The target is the uncharacterized protein Rv0080 from Mycobacterium tuberculosis.

Target sequence: MSPGSRRASPQSAREVVELDRDEAMRLLASVDHGRVVFTRAALPAIRPVNHLVVDGRVIGRTRLTAKVSVAVRSSADAGVVVAYEADDLDPRRRTGWSVVVTGLATEVSDPEQVARYQRLLHPWVNMAMDTVVAIEPEIVTGIRIVADSRTP

Starting minibinder sequence: SFYPFLYFFLSILEEHGAMKDMAFRNRLVRLIQRLDRQLAAMRAALARHGSEESPEYQRLYRAFQKTAVPMERAHARLQRMFRRLFPRLRQ

All structures and outcomes here are computed predictions, and none has been tested in the lab.

## Design 1: positions 14 and 75

With aspartate in place of the binder's Glu14 and glutamate in place of His75, predicted affinity stays about level with the starting sequence, our baseline. Position 14, in helix 1, makes no steady target contact either way. In helix 3, Glu75 rests on target Thr39 as histidine did and adds a hydrogen bond, but binder Ile12 loses target Ile139. Neither mutation is kept.

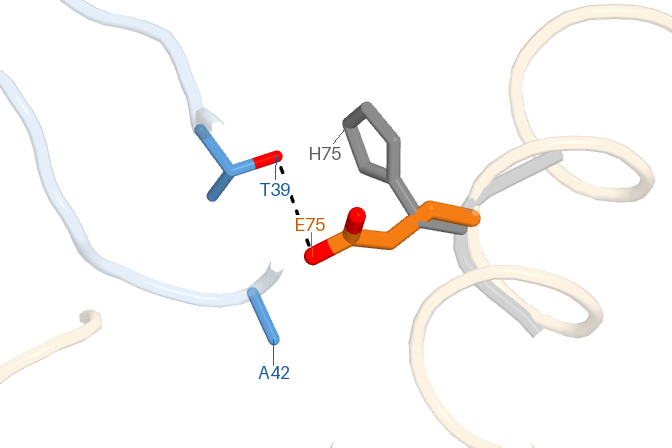
Glutamate (orange) in place of His75 (gray), with target Thr39 and Ala42 in blue. Here and below, any dashes link polar atoms that lie close in one sampled model; the text goes by what most predictions agree on, which may be fewer bonds.

## Design 2: positions 3, 9 and 83

With phenylalanine in place of Tyr3, glutamate in place of Phe9 and asparagine in place of Arg83, the binder is expected to bind far worse. It no longer has a reliable placement, so only the old contacts offer clues. Tyr3 hydrogen-bonds to the backbone of target Ala42, Phe9 covers target Val81, Val82 and Thr102, and Arg83 forms a salt bridge with target Asp77. Removing a hydroxyl, putting a charge against valines or breaking the ion pair could each hurt. The baseline stands.

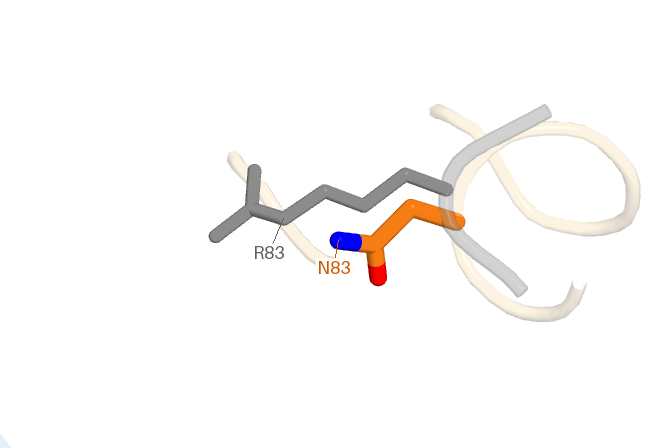
Asparagine in place of Arg83, with the old binder overlaid on the new pose.

## Design 3: positions 79, 83 and 89

Putting phenylalanine in place of Gln79, histidine in place of Arg83 and phenylalanine in place of Leu89 brings a large predicted loss in affinity. The binding mode becomes uncertain. In the baseline, Gln79 hydrogen-bonds to the backbone of target Val81, which a phenyl ring cannot do. Histidine is shorter than arginine and mostly neutral, so probably a poor partner for target Asp77, and a ring at 89 may crowd target Ile139. All three are dropped.

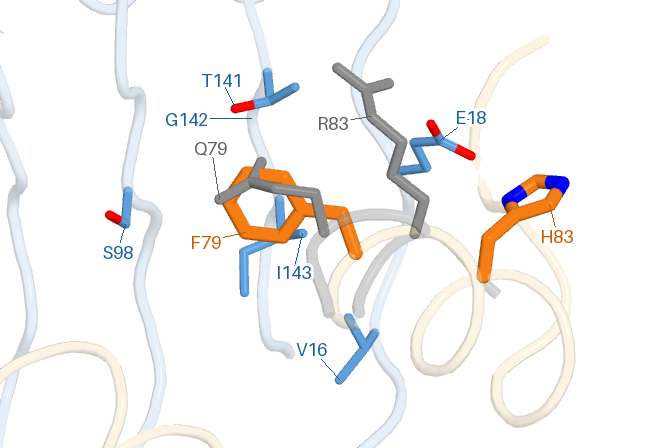
Histidine in place of Arg83 and phenylalanine in place of Gln79, with the old binder overlaid on the new pose near target Val16, Glu18 and Ile143.

## Design 4: positions 3, 83 and 89

The modelled effect of tryptophan in place of Tyr3 and histidine in place of both Arg83 and Leu89 is a large reduction in binding. No convincing complex emerges. Tyr3's fit against target Pro44 and Leu89's nonpolar contact with target Ile139 may both suffer. Arg83 is again a suspect, though it is never changed alone. The baseline is unchanged.

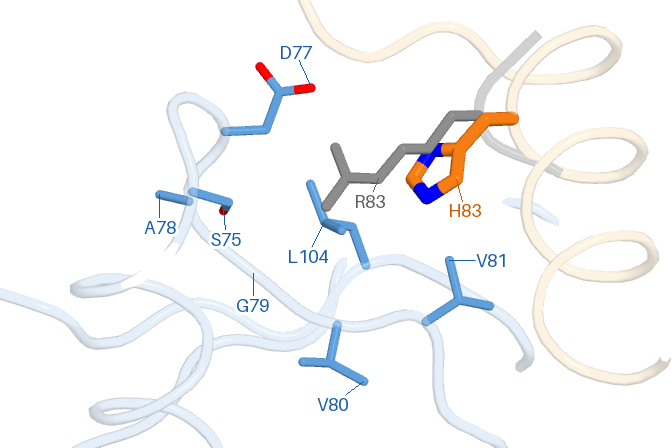
Histidine in place of Arg83, near target Asp77, Ala78, Gly79 and Leu104.

## Design 5: positions 2 and 79

In silico, valine in place of Phe2 and isoleucine in place of Gln79 should lower affinity sharply. The binder cannot be positioned with confidence. Since Phe2 only grazes target Pro44, the likelier cause is that isoleucine cannot supply glutamine's hydrogen bond to the target backbone. Both mutations are discarded.

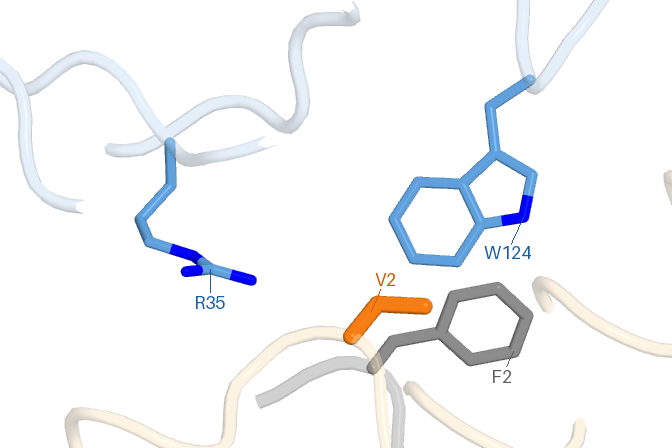
Valine in place of Phe2, with the old binder overlaid on the new pose near target Arg35 and Trp124.

## Design 6: positions 64 and 75

Computed affinity is roughly maintained with tryptophan in place of Phe64 and asparagine in place of His75. Each new side chain inherits its predecessor's partner: target Leu43 for Trp64 and target Thr39 for Asn75. The larger ring reaches nothing new here, and neither mutation carries forward.

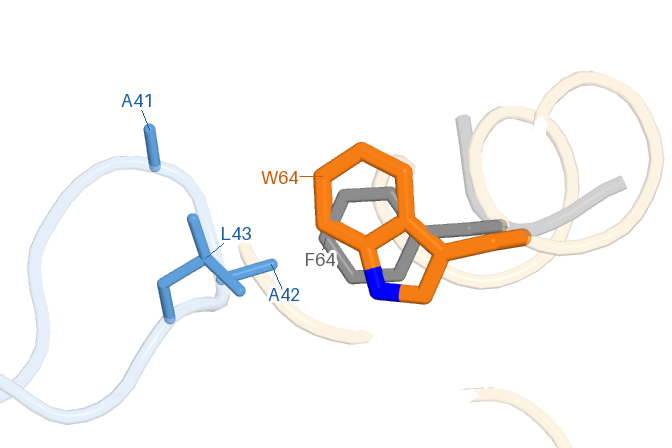
Tryptophan in place of Phe64, beside target Ala41, Ala42 and Leu43.

## Design 7: positions 2 and 89

With leucine in place of Phe2 and arginine in place of Leu89, the binder is predicted to bind better. The local contacts don't explain why: position 2 still just brushes target Pro44, and position 89 leaves target Ile139 without finding a steady partner. Elsewhere, binder Phe8 picks up target Ala83 and Thr102, while binder Phe9 loses target Val82 and Thr102. This becomes the baseline.

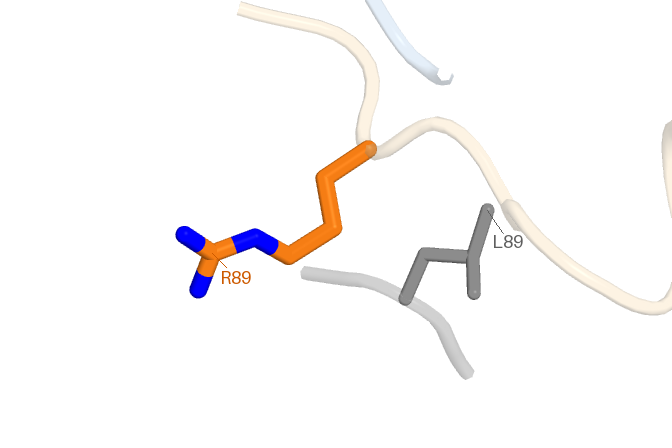
Arginine in place of Leu89, with the old binder overlaid on the new pose.

## Design 8: positions 9 and 82

Leucine in place of Phe9 and methionine in place of Phe82 give a slight gain in modelled affinity. Leu9 only skims target Val81, where phenylalanine sat firmly. Met82 keeps target Val81 but gives up the old ring's contacts with target Thr102, Gly103, Glu138 and Ile139. The slimmer side chains may let neighbors settle, since binder Phe86 now meets target Val81 and Gly103, and binder Arg83 reaches target Leu104. Both mutations join the baseline.

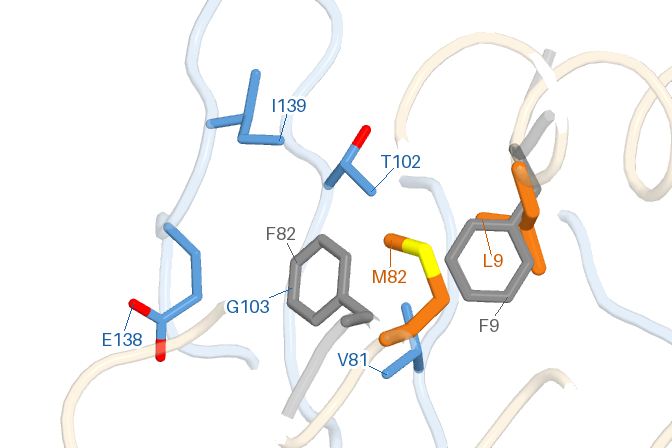
Methionine in place of Phe82 and leucine in place of Phe9, around target Val81, Thr102 and Gly103.

## Design 9: positions 75 and 79

The predicted effect of glutamate in place of His75 and glycine in place of Gln79 is a steep reduction in binding. The new pose is unreliable. Glu75 was tolerated in design 1, which points toward glycine. It removes the side chain that lies against target Val80 and hydrogen-bonds to target Val81, and it may loosen helix 3. The baseline holds.

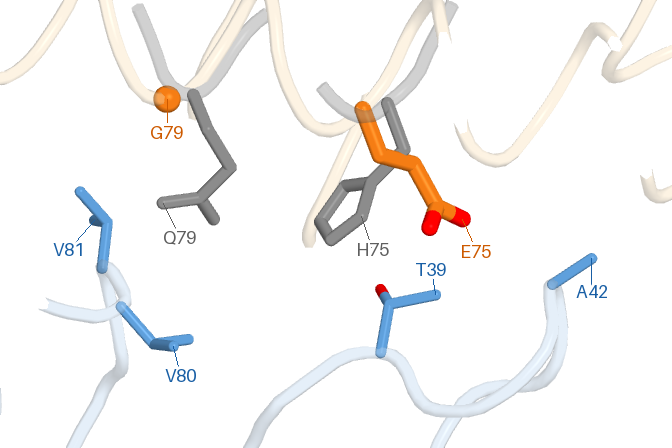
Glycine in place of Gln79 and glutamate in place of His75, with target Thr39, Ala42, Val80 and Val81.

## Design 10: positions 11 and 64

By computation, arginine in place of Ser11 and tryptophan in place of Phe64 should lower affinity. Position 11 has no steady target contact before or after, while Trp64 keeps target Leu43 and adds target Ala42. Binder Arg89 loses the salt bridge it makes with target Glu136 in the current baseline, but binder Arg88 gains one with target Asp77. These contacts give no clear cause, especially as Trp64 was tolerated in design 6. Neither mutation is kept.

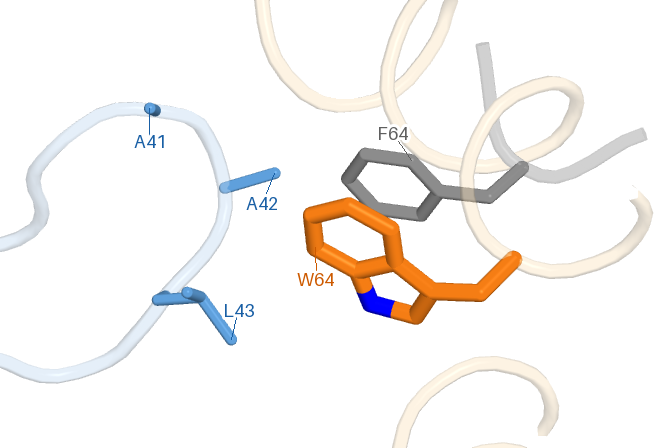
Tryptophan in place of Phe64, with target Ala41, Ala42 and Leu43.

## Design 11: positions 71 and 75

Expected affinity holds about steady with phenylalanine in place of Met71 and glutamate in place of His75. Phe71 retains target Ala42 and extends to target Thr39, which position 75 also still touches. Binder Glu72 slips off target Ala41, perhaps offsetting the ring's wider reach. The baseline stays.

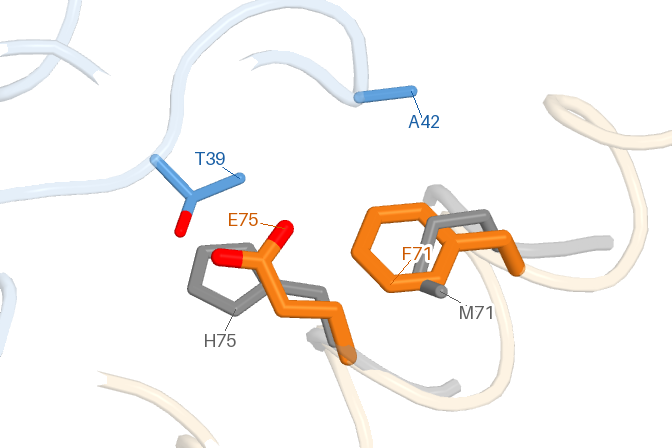
Phenylalanine in place of Met71 and glutamate in place of His75, beside target Thr39 and Ala42.

## Design 12: positions 14 and 34

With aspartate in place of Glu14 and lysine in place of Arg34, the binder is predicted to bind about as well as the baseline. Both mutations preserve charge at positions with no lasting target contact, which probably explains the indifference. Neither is adopted.

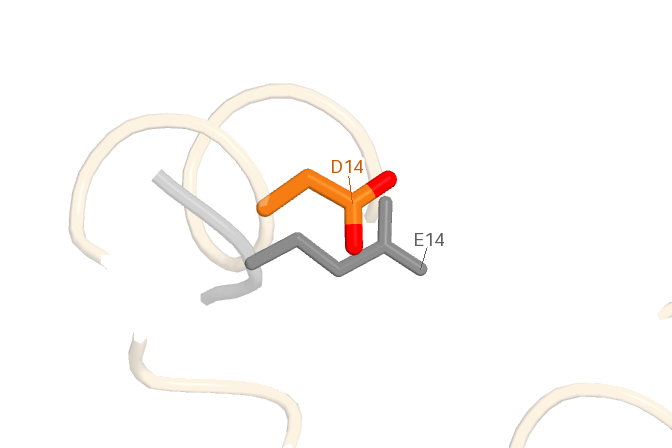
Aspartate in place of Glu14, with no target residue close enough to show.

## Design 13: positions 35, 39 and 79

Tyrosine in place of both Leu35 and Leu39, with lysine in place of Gln79, brings a large computed loss in affinity. No dependable binding arrangement remains. In helix 2, Leu35 lightly touches target Ala42 and Leu39 leans on target Leu43, so tyrosines might crowd that stretch. Lysine may also be a poor substitute for glutamine's neutral amide at the target backbone. The design is set aside.

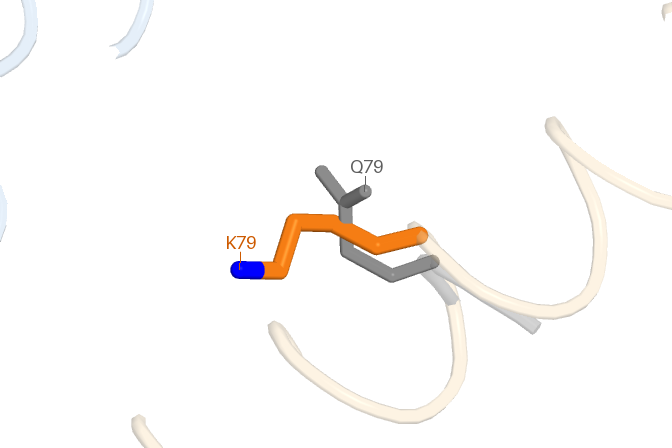
Lysine in place of Gln79, with the old binder overlaid on the new pose.

## Design 14: positions 2, 71 and 89

The modelled effect of phenylalanine in place of both Leu2 and Met71, with leucine in place of Arg89, is an improvement in binding. Position 2 still only grazes target Pro44. Phe71 again adds target Thr39 to its contact with target Ala42, and Leu89 trades the salt bridge with target Glu136 for nonpolar contact with target Ile139. Binder Phe5 and Leu9 also settle onto target Val81.

This reverses design 7's mutations, and Phe71 brought no gain alongside Glu75, so the benefit may depend on the combination. This becomes the baseline.

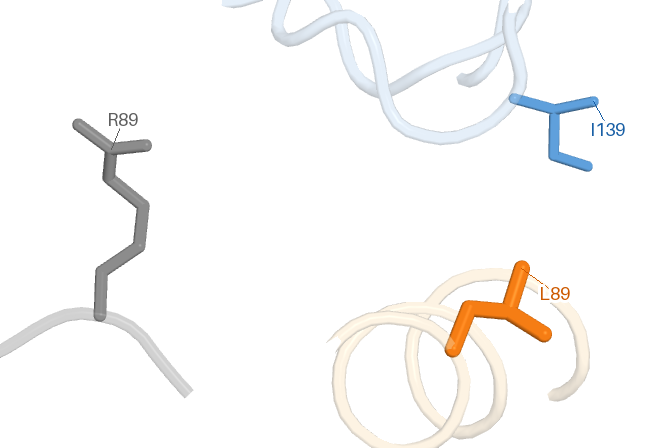
Leucine in place of Arg89 near target Ile139, with the old binder overlaid on the new pose.

## Design 15: positions 6 and 37

In silico, isoleucine in place of Leu6 and alanine in place of Arg37 should leave affinity about the same. Either side chain at position 6 merely brushes target Thr39, and neither at 37 engages the target steadily, so there seems little to gain or lose. The baseline remains.

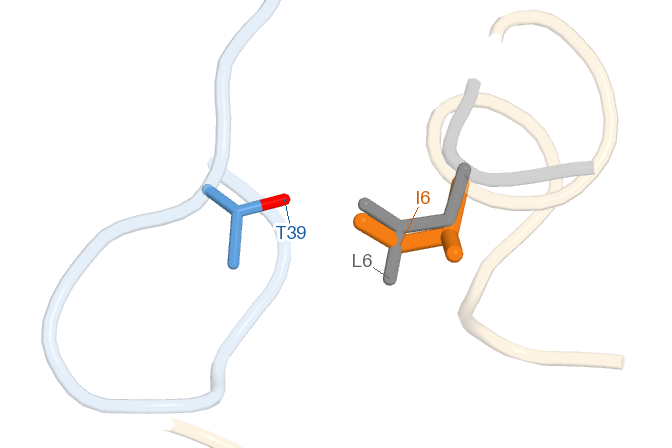
Isoleucine in place of Leu6, beside target Thr39.

## What the predictions favor

The best overall is design 14, with a confidently modelled interface and far better predicted binding than the start. It carries leucine in place of Phe9, phenylalanine in place of Met71 and methionine in place of Phe82.

Final sequence: SFYPFLYFLLSILEEHGAMKDMAFRNRLVRLIQRLDRQLAAMRAALARHGSEESPEYQRLYRAFQKTAVPFERAHARLQRMMRRLFPRLRQ

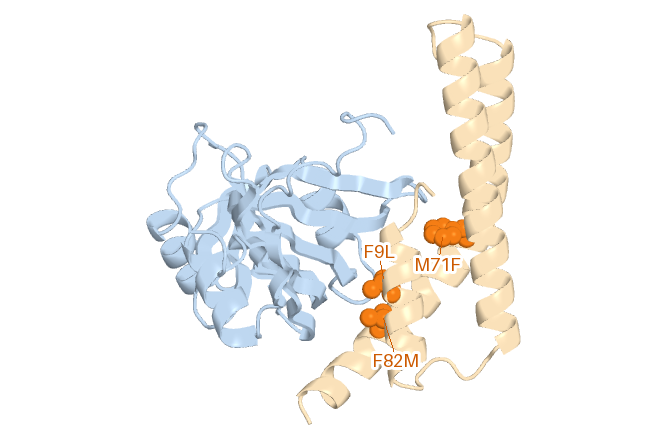
The final complex, with the target pale blue, the binder pale orange and side chains that differ from the start as orange spheres.

The predictions favor hydrophobic side chains over the target's strands. Binder Phe5, Leu9 and Phe86 gather around target Val81, while binder Ile12 and Leu89 cover target Ile139. Binder Leu35, Leu39, Phe64 and Phe71 meet the target's Thr39 to Leu43 stretch. Bigger is not always better: Leu9 and Met82 together are slightly preferred to phenylalanines, and neither design with Trp64 improves.

They also favor keeping the polar anchors: Gln79's amide at the backbone of target Val81, Tyr3 at the backbone of target Ala42, and Arg83's positive charge beside target Asp77. Binder Arg90 pairs with target Glu138, though it is never varied. Binder position 75 is more forgiving, accepting histidine, asparagine or glutamate.

Above all, the predictions argue against replacing the binder's Gln79 or Arg83, and more tentatively Tyr3. Every design that does so is predicted to bind far worse, although each carries other mutations too.